Engineer: The target is the ATP-grasp domain of inositol-tetrakisphosphate 1-kinase from Entamoeba histolytica.

Target sequence: NALLIKNNIPIPNSFSVKSKEEVIQLLQSKQLILPFIVKPENAQGTFNAHQMKIVLEQEGIDDIHFPCLCQHYINHNNKIVKVFCIGNTLKWQTRTSLPNVHRCGIKSVDFNNQHLEDILSWPEGVIDKQDIIENSANRFGSKILEDPILLNLTSEAEMRDLAYKVRCALGVQLCGIDFIKENEQGNPLVVDVNVFPSYGGKVDFDWFVEKVALCYTEVA

Starting minibinder: KAELLYNFFKLQVDMFSGKEREEAMKNLDDFYEEVKDTDDDKKLDKALQRLIKKQQKVQKKYQ

Co-folded model of the target and the binder:
């Protein structure tokens, strides 16, 4: 995350915290803003390393397991753009992600990142009924949506600029970039970068090797 | 073909430092020893996918 910030790549504000007191201080100084997502930093096999919490009110911090990462939760209309990048070659898609959340008196909600259907069980008021209806047949995070350019989420130029900045910031030629936009508008916010993205299911092996070879001719 | 992939992924490994770089480099070397003499694209594809999964785990530790 620090490398992305140094290179003016927007990311949601994120803080690694070790205690409840640190969370309270970050909220008091307005560095951390409600709502925020809590991600476990301890990936031990005995803990559910995929168990996530969205804190909607300050009282919701009582059940946080530390150490963890706290990241501002940005409503992005359940759409995430995924960019696969090898040098100057891009492939992209839009997928469903997480729903918009609303502050409604509920302190926090939980989900497992591997079982997103749990979101359908959240108390009323946290997510809009329309979002529940639209996603009932298509699990959150599992549906490929229309091309992000056709959805007016982004442009080819914007994705190429972002991919270039990320490649330069990290010093890599291969990466997968996930970004969102608050209310589908404005600047992209990078939520994940994977420098060893899986290619199976997106592209075939021969295509991948061809593009790797192309990087060598462009670099030399 | 295996050498091309080795050299490309070595560039990716260089983003790591310390123990994580050593682990990622070992994974890459093991991959190359498995496939360096093969002309079988299916074997190479499967081995590369295994390497990618291992390197993804290293990246998670590094963060």
């Amino acid at each position: 995350n620090a490398l992305l910030i140094k290179n003016n790549i927007p990311i949601p504000n994120s803080f690694s915290v070790k205690s409840k007191e640190e969370v309270i201080q970050l909220l008091q100084s307005k560095q951390l803003i409600l709502p925020f997502i809590v991600k476990p930093e301890n990936a031990q096999g005995t803990f559910n390393a995929h168990q996530m919490k969205i804190v909607l009110e300050q009282e919701g911090i009582d059940d946080i397991h530390f150490p963890c990462l706290c990241q501002h939760y940005i409503n992005h209309n359940n759409k995430i753009v995924k960019v696969f990048c090898i040098g100057n070659t891009l492939k992209w898609q839009t997928r469903t992600s997480l729903p918009n959340v609303h502050r409604c008196g509920i302190k926090s909600v939980d989900f497992n990142n591997q079982h997103l259907e749990d979101i359908l069980s959240w108390p009323e008021g946290v997510i809009d009924k329309q979002d529940i209806i639209e996603n009932s047949a298509n699990r959150f995070g599992s549906k490929i949506l229309e091309d992000p350019i056709l959805l007016n989420l982004t442009s080819e130029a914007e994705m190429r600029d972002l991919a270039y900045k990320v490649r330069c910031a990290l010093g890599v030629q291969l990466c997968g970039i996930d970004f969102i936009k608050e209310n589908e508008q404005g600047n992209p916010l990078v939520v994940d970068v994977n420098v060893f993205p899986s290619y199976g299911g997106k592209v075939d092996f021969d295509w991948f090797v061809e593009k790797v070879a192309l990087c060598y001719t462009e670099v030399a | 073909k295996a050498e091309l992939l080795y050299n490309f992924f070595k560039l990716q490994v260089d983003m790591f430092s310390g123990k994580e770089r050593e682990e990622a480099m070992k994974n890459l070397d093991d991959f190359y020893e498995e496939v360096k003499d093969t002309d079988d694209d299916k074997k190479l594809d499967k081995a590369l996918q295994r390497l990618i999964k291992k390197q993804q785990k290293v990246q998670k530790k590094y963060q």

Analyst: All structures and effects of sequence changes here are inferred from computed predictions, not measured.

Engineer: Round one puts N7W and F8Y into the binder's first helix. What happens?

Analyst: The predicted effect is negative. Originally, binder N7 rests on target Y216, while F8 nestles among target Q173, L174, V212, C215 and Y216. The variant cannot be placed reliably, so neither replacement can be singled out. The starting design remains the template.

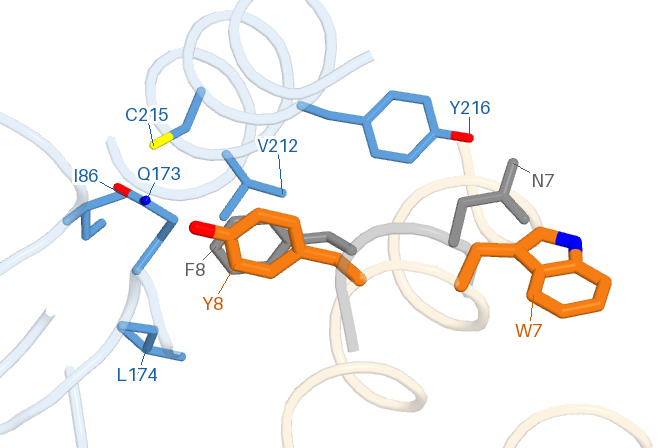
N7W and F8Y near target L174, V212 and Y216, with old side chains gray, new ones orange and target residues blue. Only one of the repeated predictions is pictured each time, with dashes for its possible hydrogen bonds; the description keeps to bonds found in a majority of the models.

Engineer: What about Q59E, in the third helix?

Analyst: The predicted effect is neutral, and the template stays. Glutamine hydrogen-bonds to the backbone of target V193 and V195. The similarly shaped but charged glutamate loses the V193 bond, while keeping the V195 bond and contact with target N194.

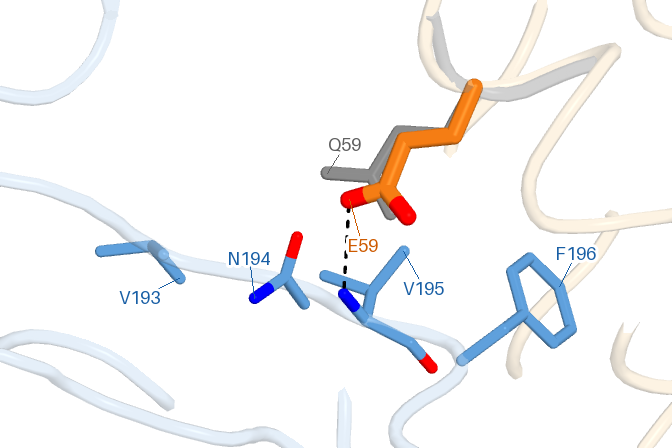
Q59E beside target V193, N194 and V195.

Engineer: And L48A, in the same helix?

Analyst: It is expected to make little difference and is not kept. Leucine lies against target Y199 and F208, whereas alanine only grazes Y199. The larger side chain appears dispensable here.

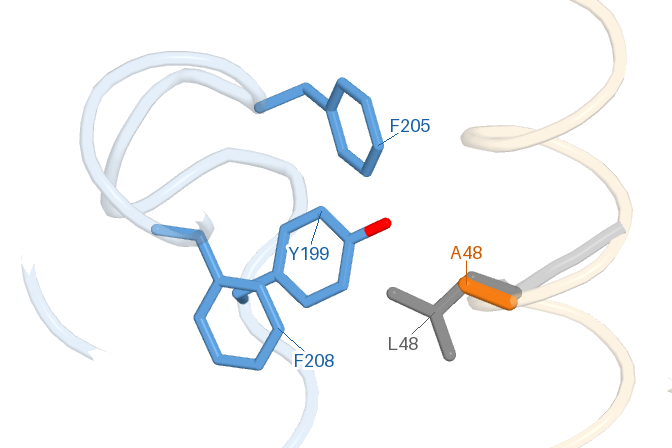
L48A with target Y199, F205 and F208.

Engineer: How do F16L, in a loop, and Q56I, in the third helix, fare?

Analyst: They are expected to hurt. Both original residues touch target F196, and binder Q56 hydrogen-bonds to its backbone and to target S198. Isoleucine's side chain cannot form those bonds, a possible cause, but there is no dependable model of the new complex.

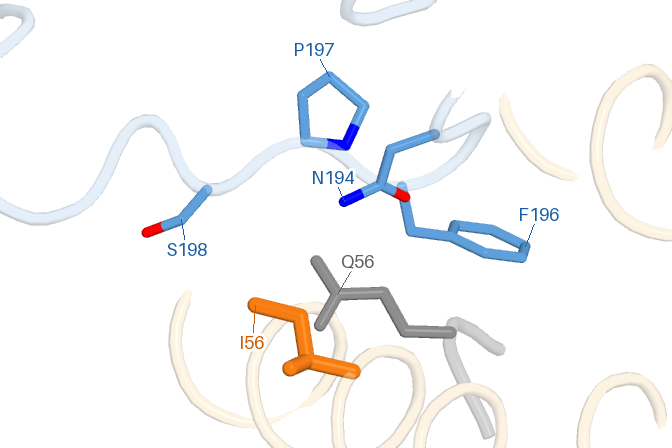
Q56I near target F196, P197 and S198.

Engineer: What does Q55I do in the third helix?

Analyst: The prediction is essentially unchanged, so glutamine stays. Either side chain meets target F196, and making this contact more hydrophobic brings no evident benefit.

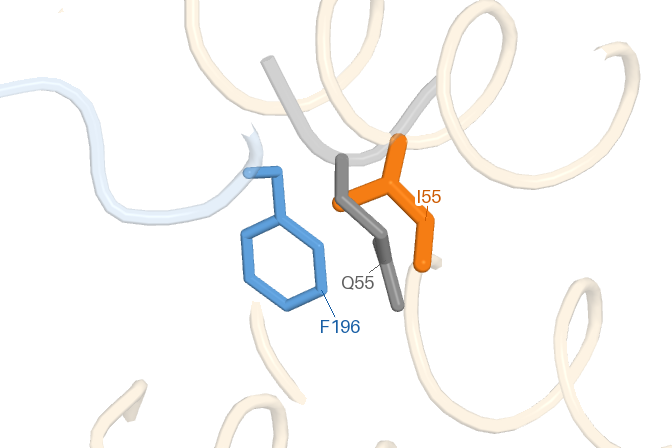
Q55I beside target F196.

Engineer: What about F9Y, in the first helix?

Analyst: The predicted effect is positive, and this becomes the template. Tyrosine keeps phenylalanine's contacts with target L174, F196 and F208, a hydrophobic patch suited to an aromatic ring. Elsewhere, binder L11 gains contact with target Y216, while binder F8 loses its backbone hydrogen bond to that residue. The added hydroxyl shows no bond to the target, so the contacts leave the gain largely unexplained.

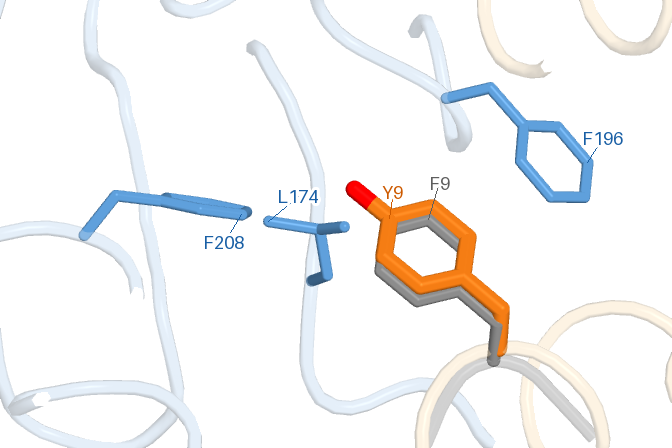
F9Y among target L174, F196 and F208.

Engineer: This round pairs N7D in the first helix with L48G in the third. The result?

Analyst: The pair is expected to hurt. Aspartate retains asparagine's contact with target Y216, but glycine gives up target Y199 and F208. Since alanine was tolerated at 48, lost bulk alone seems insufficient. Glycine may loosen the helix, or the new charge at 7 may be unfavorable.

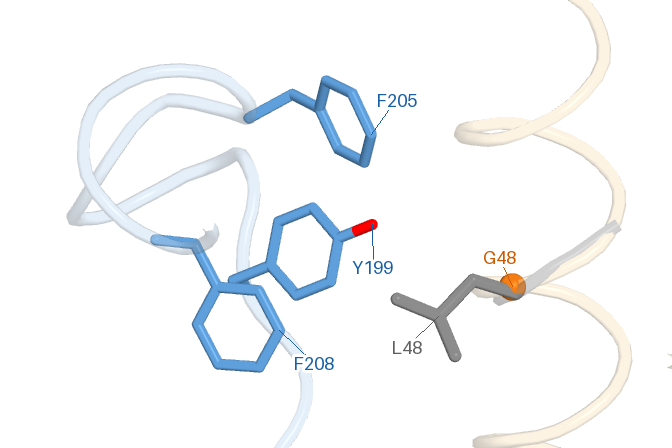
L48G with target Y199, F205 and F208.

Engineer: And K60I, near the end of the third helix?

Analyst: No appreciable change is predicted, and lysine stays. It only brushes target H50, and isoleucine finds no lasting partner, suggesting a peripheral position.

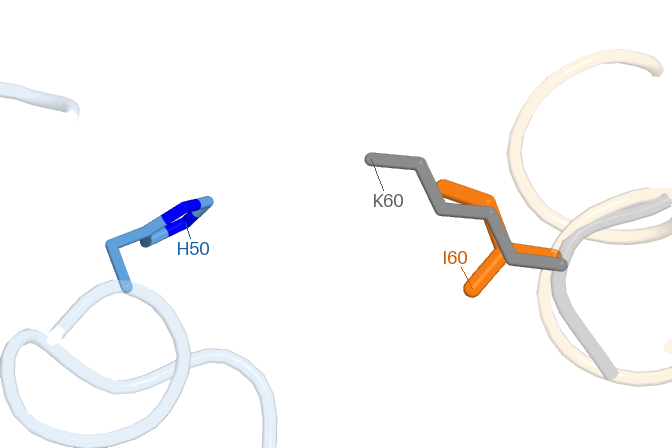
K60I near target H50.

Engineer: What follows from Q12P and M15V, both in the first helix?

Analyst: Their predicted effect is negative. Binder Q12 hydrogen-bonds to the backbone of target Q173, L174 and V195. Proline touches target V195 and F196 without those bonds, and may also distort the helix. At 15, methionine's contacts with target V172 and V195 give way to glancing ones with L170 and V172. Either replacement could contribute.

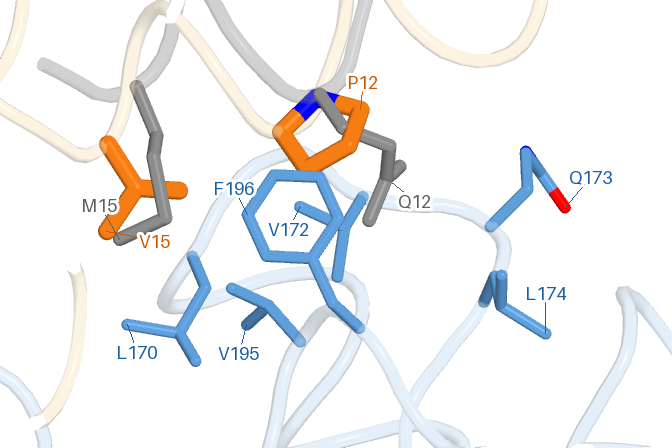
Q12P and M15V with target V172, Q173, L174, V195 and F196.

Engineer: How about V13N in the first helix with L48R in the third?

Analyst: These are expected to hurt badly. Position 13 hardly reaches target F196 either way. Arginine at 48 keeps target F208 but trades Y199 for F205, and binder D45 loses its hydrogen bonds to target Y199. A charge among these rings may disturb the patch, though asparagine could also weaken its own helix.

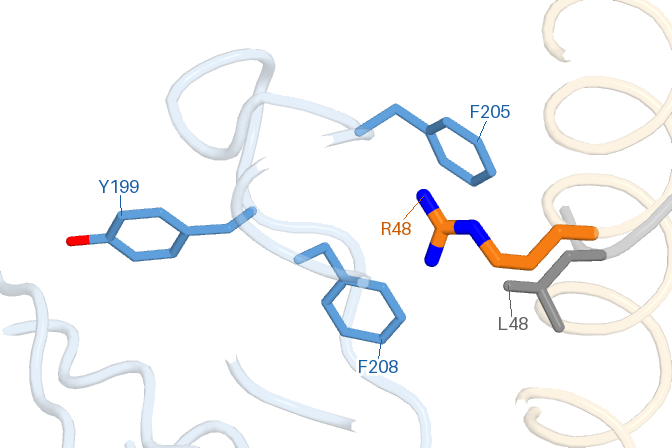
L48R among target Y199, F205 and F208.

Engineer: What do L11Y and Q12D do in the first helix?

Analyst: The predicted effect is strongly negative. In the template, binder L11 leans on target Y216 and Q12 bonds to the target backbone. Aspartate is shorter and lacks glutamine's hydrogen-bond donor, while tyrosine adds bulk at 11. Both explanations are tentative, because the variant's placement is uncertain.

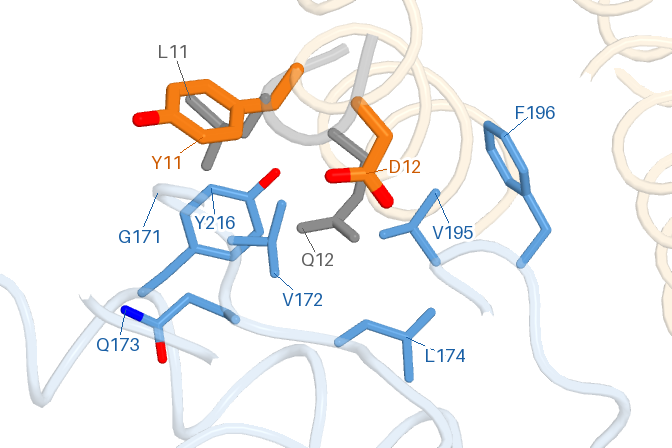
L11Y and Q12D near target Q173, L174, V195 and Y216.

Engineer: And Y9W in the first helix, with L44I in the third?

Analyst: This combination is expected to hurt. Tryptophan keeps target L174 and F196 but loses F208, while isoleucine preserves leucine's contact with target F205. The larger ring may fit less well, although this round does not isolate it.

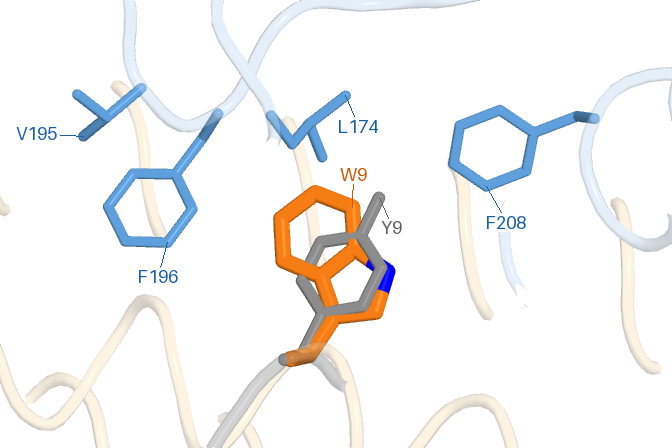
Y9W with target L174, F196 and F208.

Engineer: What happens with M15Q, in the first helix?

Analyst: It is expected to help, and joins F9Y in the template. Methionine lies against target V172 and V195. Glutamine meets target G171 and V172 and hydrogen-bonds to the G171 backbone, so an amide may suit this loop better. Binder V13, F16 and Q49 also gain contacts with target F196, V195 and Y199, respectively.

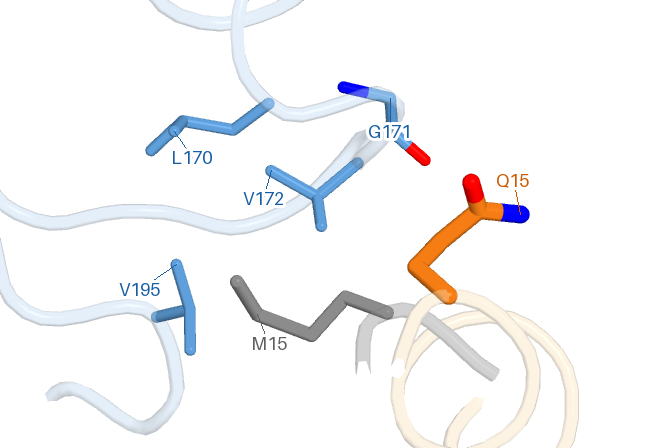
M15Q beside target G171, V172 and V195.

Engineer: What about combining F16L in the loop with Q59E in the third helix?

Analyst: Together their predicted effect is positive, and both enter the template. Leucine keeps target F196 but loses V195. Binder Q59 only skims the target in the preceding template, whereas glutamate contacts target N194 and hydrogen-bonds to the V195 backbone. Binder Q15 loses its bond to target G171, so that bond seems inessential. Q59E alone was neutral on an earlier template, and F16L has no test by itself, so neither can take sole credit.

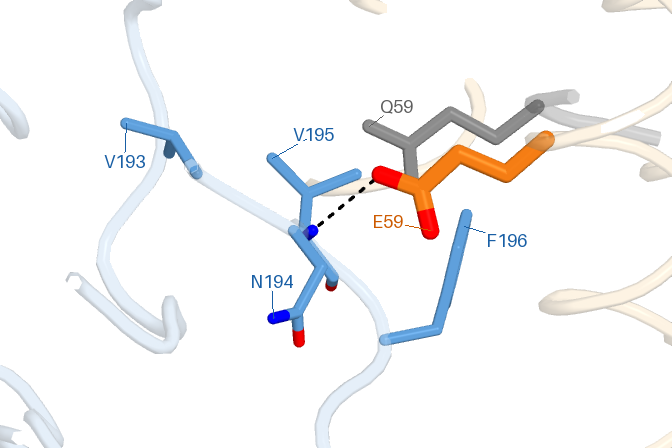
Q59E with target V193, N194, V195 and F196.

Engineer: How does Y9L fare in the first helix?

Analyst: The replacement is expected to hurt. Leucine makes only faint contact with target L174 and F196 and misses F208, all of which tyrosine reaches. Hydrophobicity alone seems insufficient, with the reach and shape of a six-membered ring fitting better.

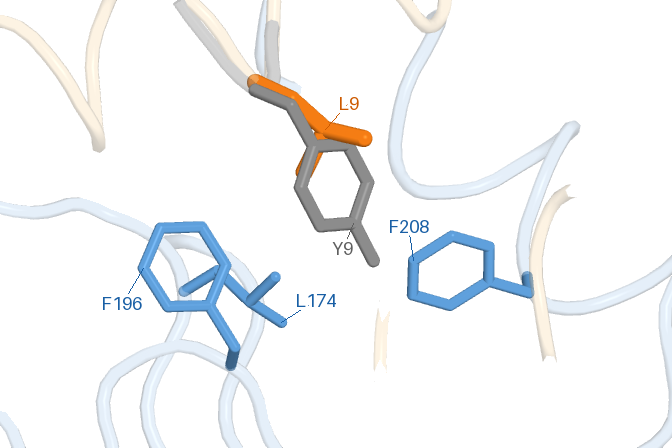
Y9L near target L174, F196 and F208.

Engineer: And L51F, in the third helix?

Analyst: The predicted effect is neutral, so it is not adopted. Leucine has no persistent target contact, while phenylalanine reaches target F196. Binder Q56 and D45 lose packing against target F196 and Y199, respectively, which may offset that addition.

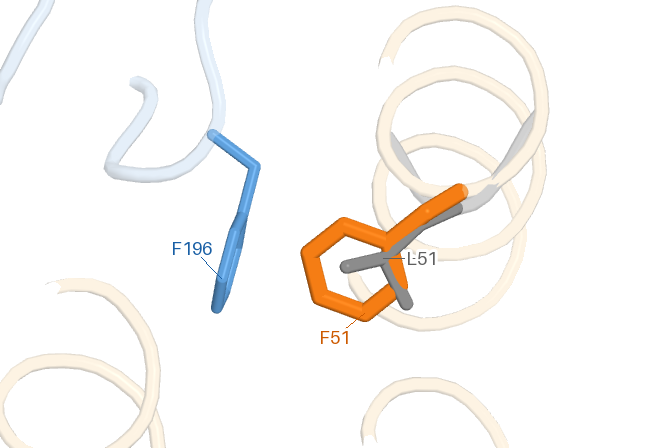
L51F beside target F196.

Engineer: What about F8Y in the first helix with I52R in the third?

Analyst: A large negative effect is predicted. Binder F8 occupies a mostly hydrophobic pocket including target L174, V212 and Y216, and I52 rests against target Y199. No trustworthy arrangement emerges for the variant. Burying a hydroxyl at 8 could be costly, consistent with both rounds containing F8Y, but so could adding a charge at 52.

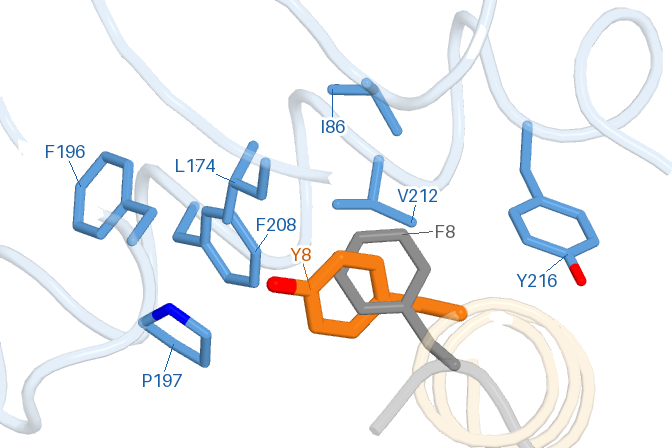
F8Y among target I86, L174, F208, V212 and Y216.

Engineer: Which design comes out best overall?

Analyst: The template carrying F9Y, M15Q, F16L and Q59E. Their combined predicted effect relative to the start is strongly positive, and the interface is modelled with confidence.

Final sequence: KAELLYNFYKLQVDQLSGKEREEAMKNLDDFYEEVKDTDDDKKLDKALQRLIKKQQKVEKKYQ

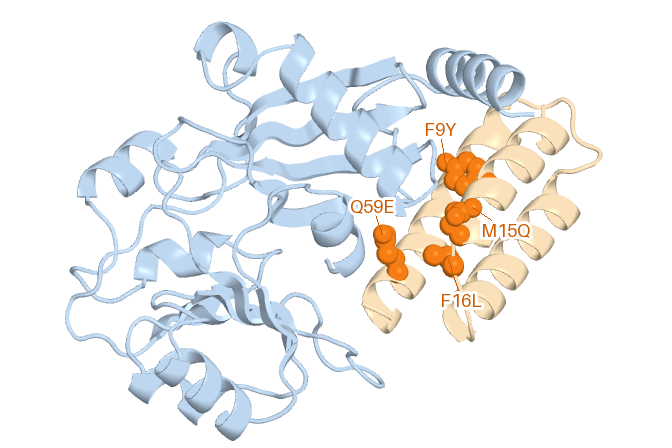
The final complex, with the target pale blue, the binder pale orange and side chains that differ from the start as orange spheres.

Engineer: What does this target want from a binder?

Analyst: The predictions favor aromatic rings against its hydrophobic surface, with polar side chains reaching nearby backbone. In the binder's first helix, that means phenylalanine at 8 beside target V212 and Y216, and tyrosine at 9 against target L174, F196 and F208. Glutamine at 12 supplies hydrogen bonds to the target backbone, and glutamine at 15 suits the target's G171 loop.

In the third helix, the favored design keeps binder D45 bonded to target Y199, and Q56 to target F196 and S198. Glutamate at 59 is favored together with leucine at 16. Alanine is tolerated at 48, while the hydrophobic replacements at 51, 55 and 60 add nothing evident.

The predictions argue directly against leucine at 9. With less certainty, since the evidence comes from paired replacements, they also discourage tyrosine at 8, tryptophan at 9, removing the amide at 12 or 56, glycine at 48, and arginine at 48 or 52.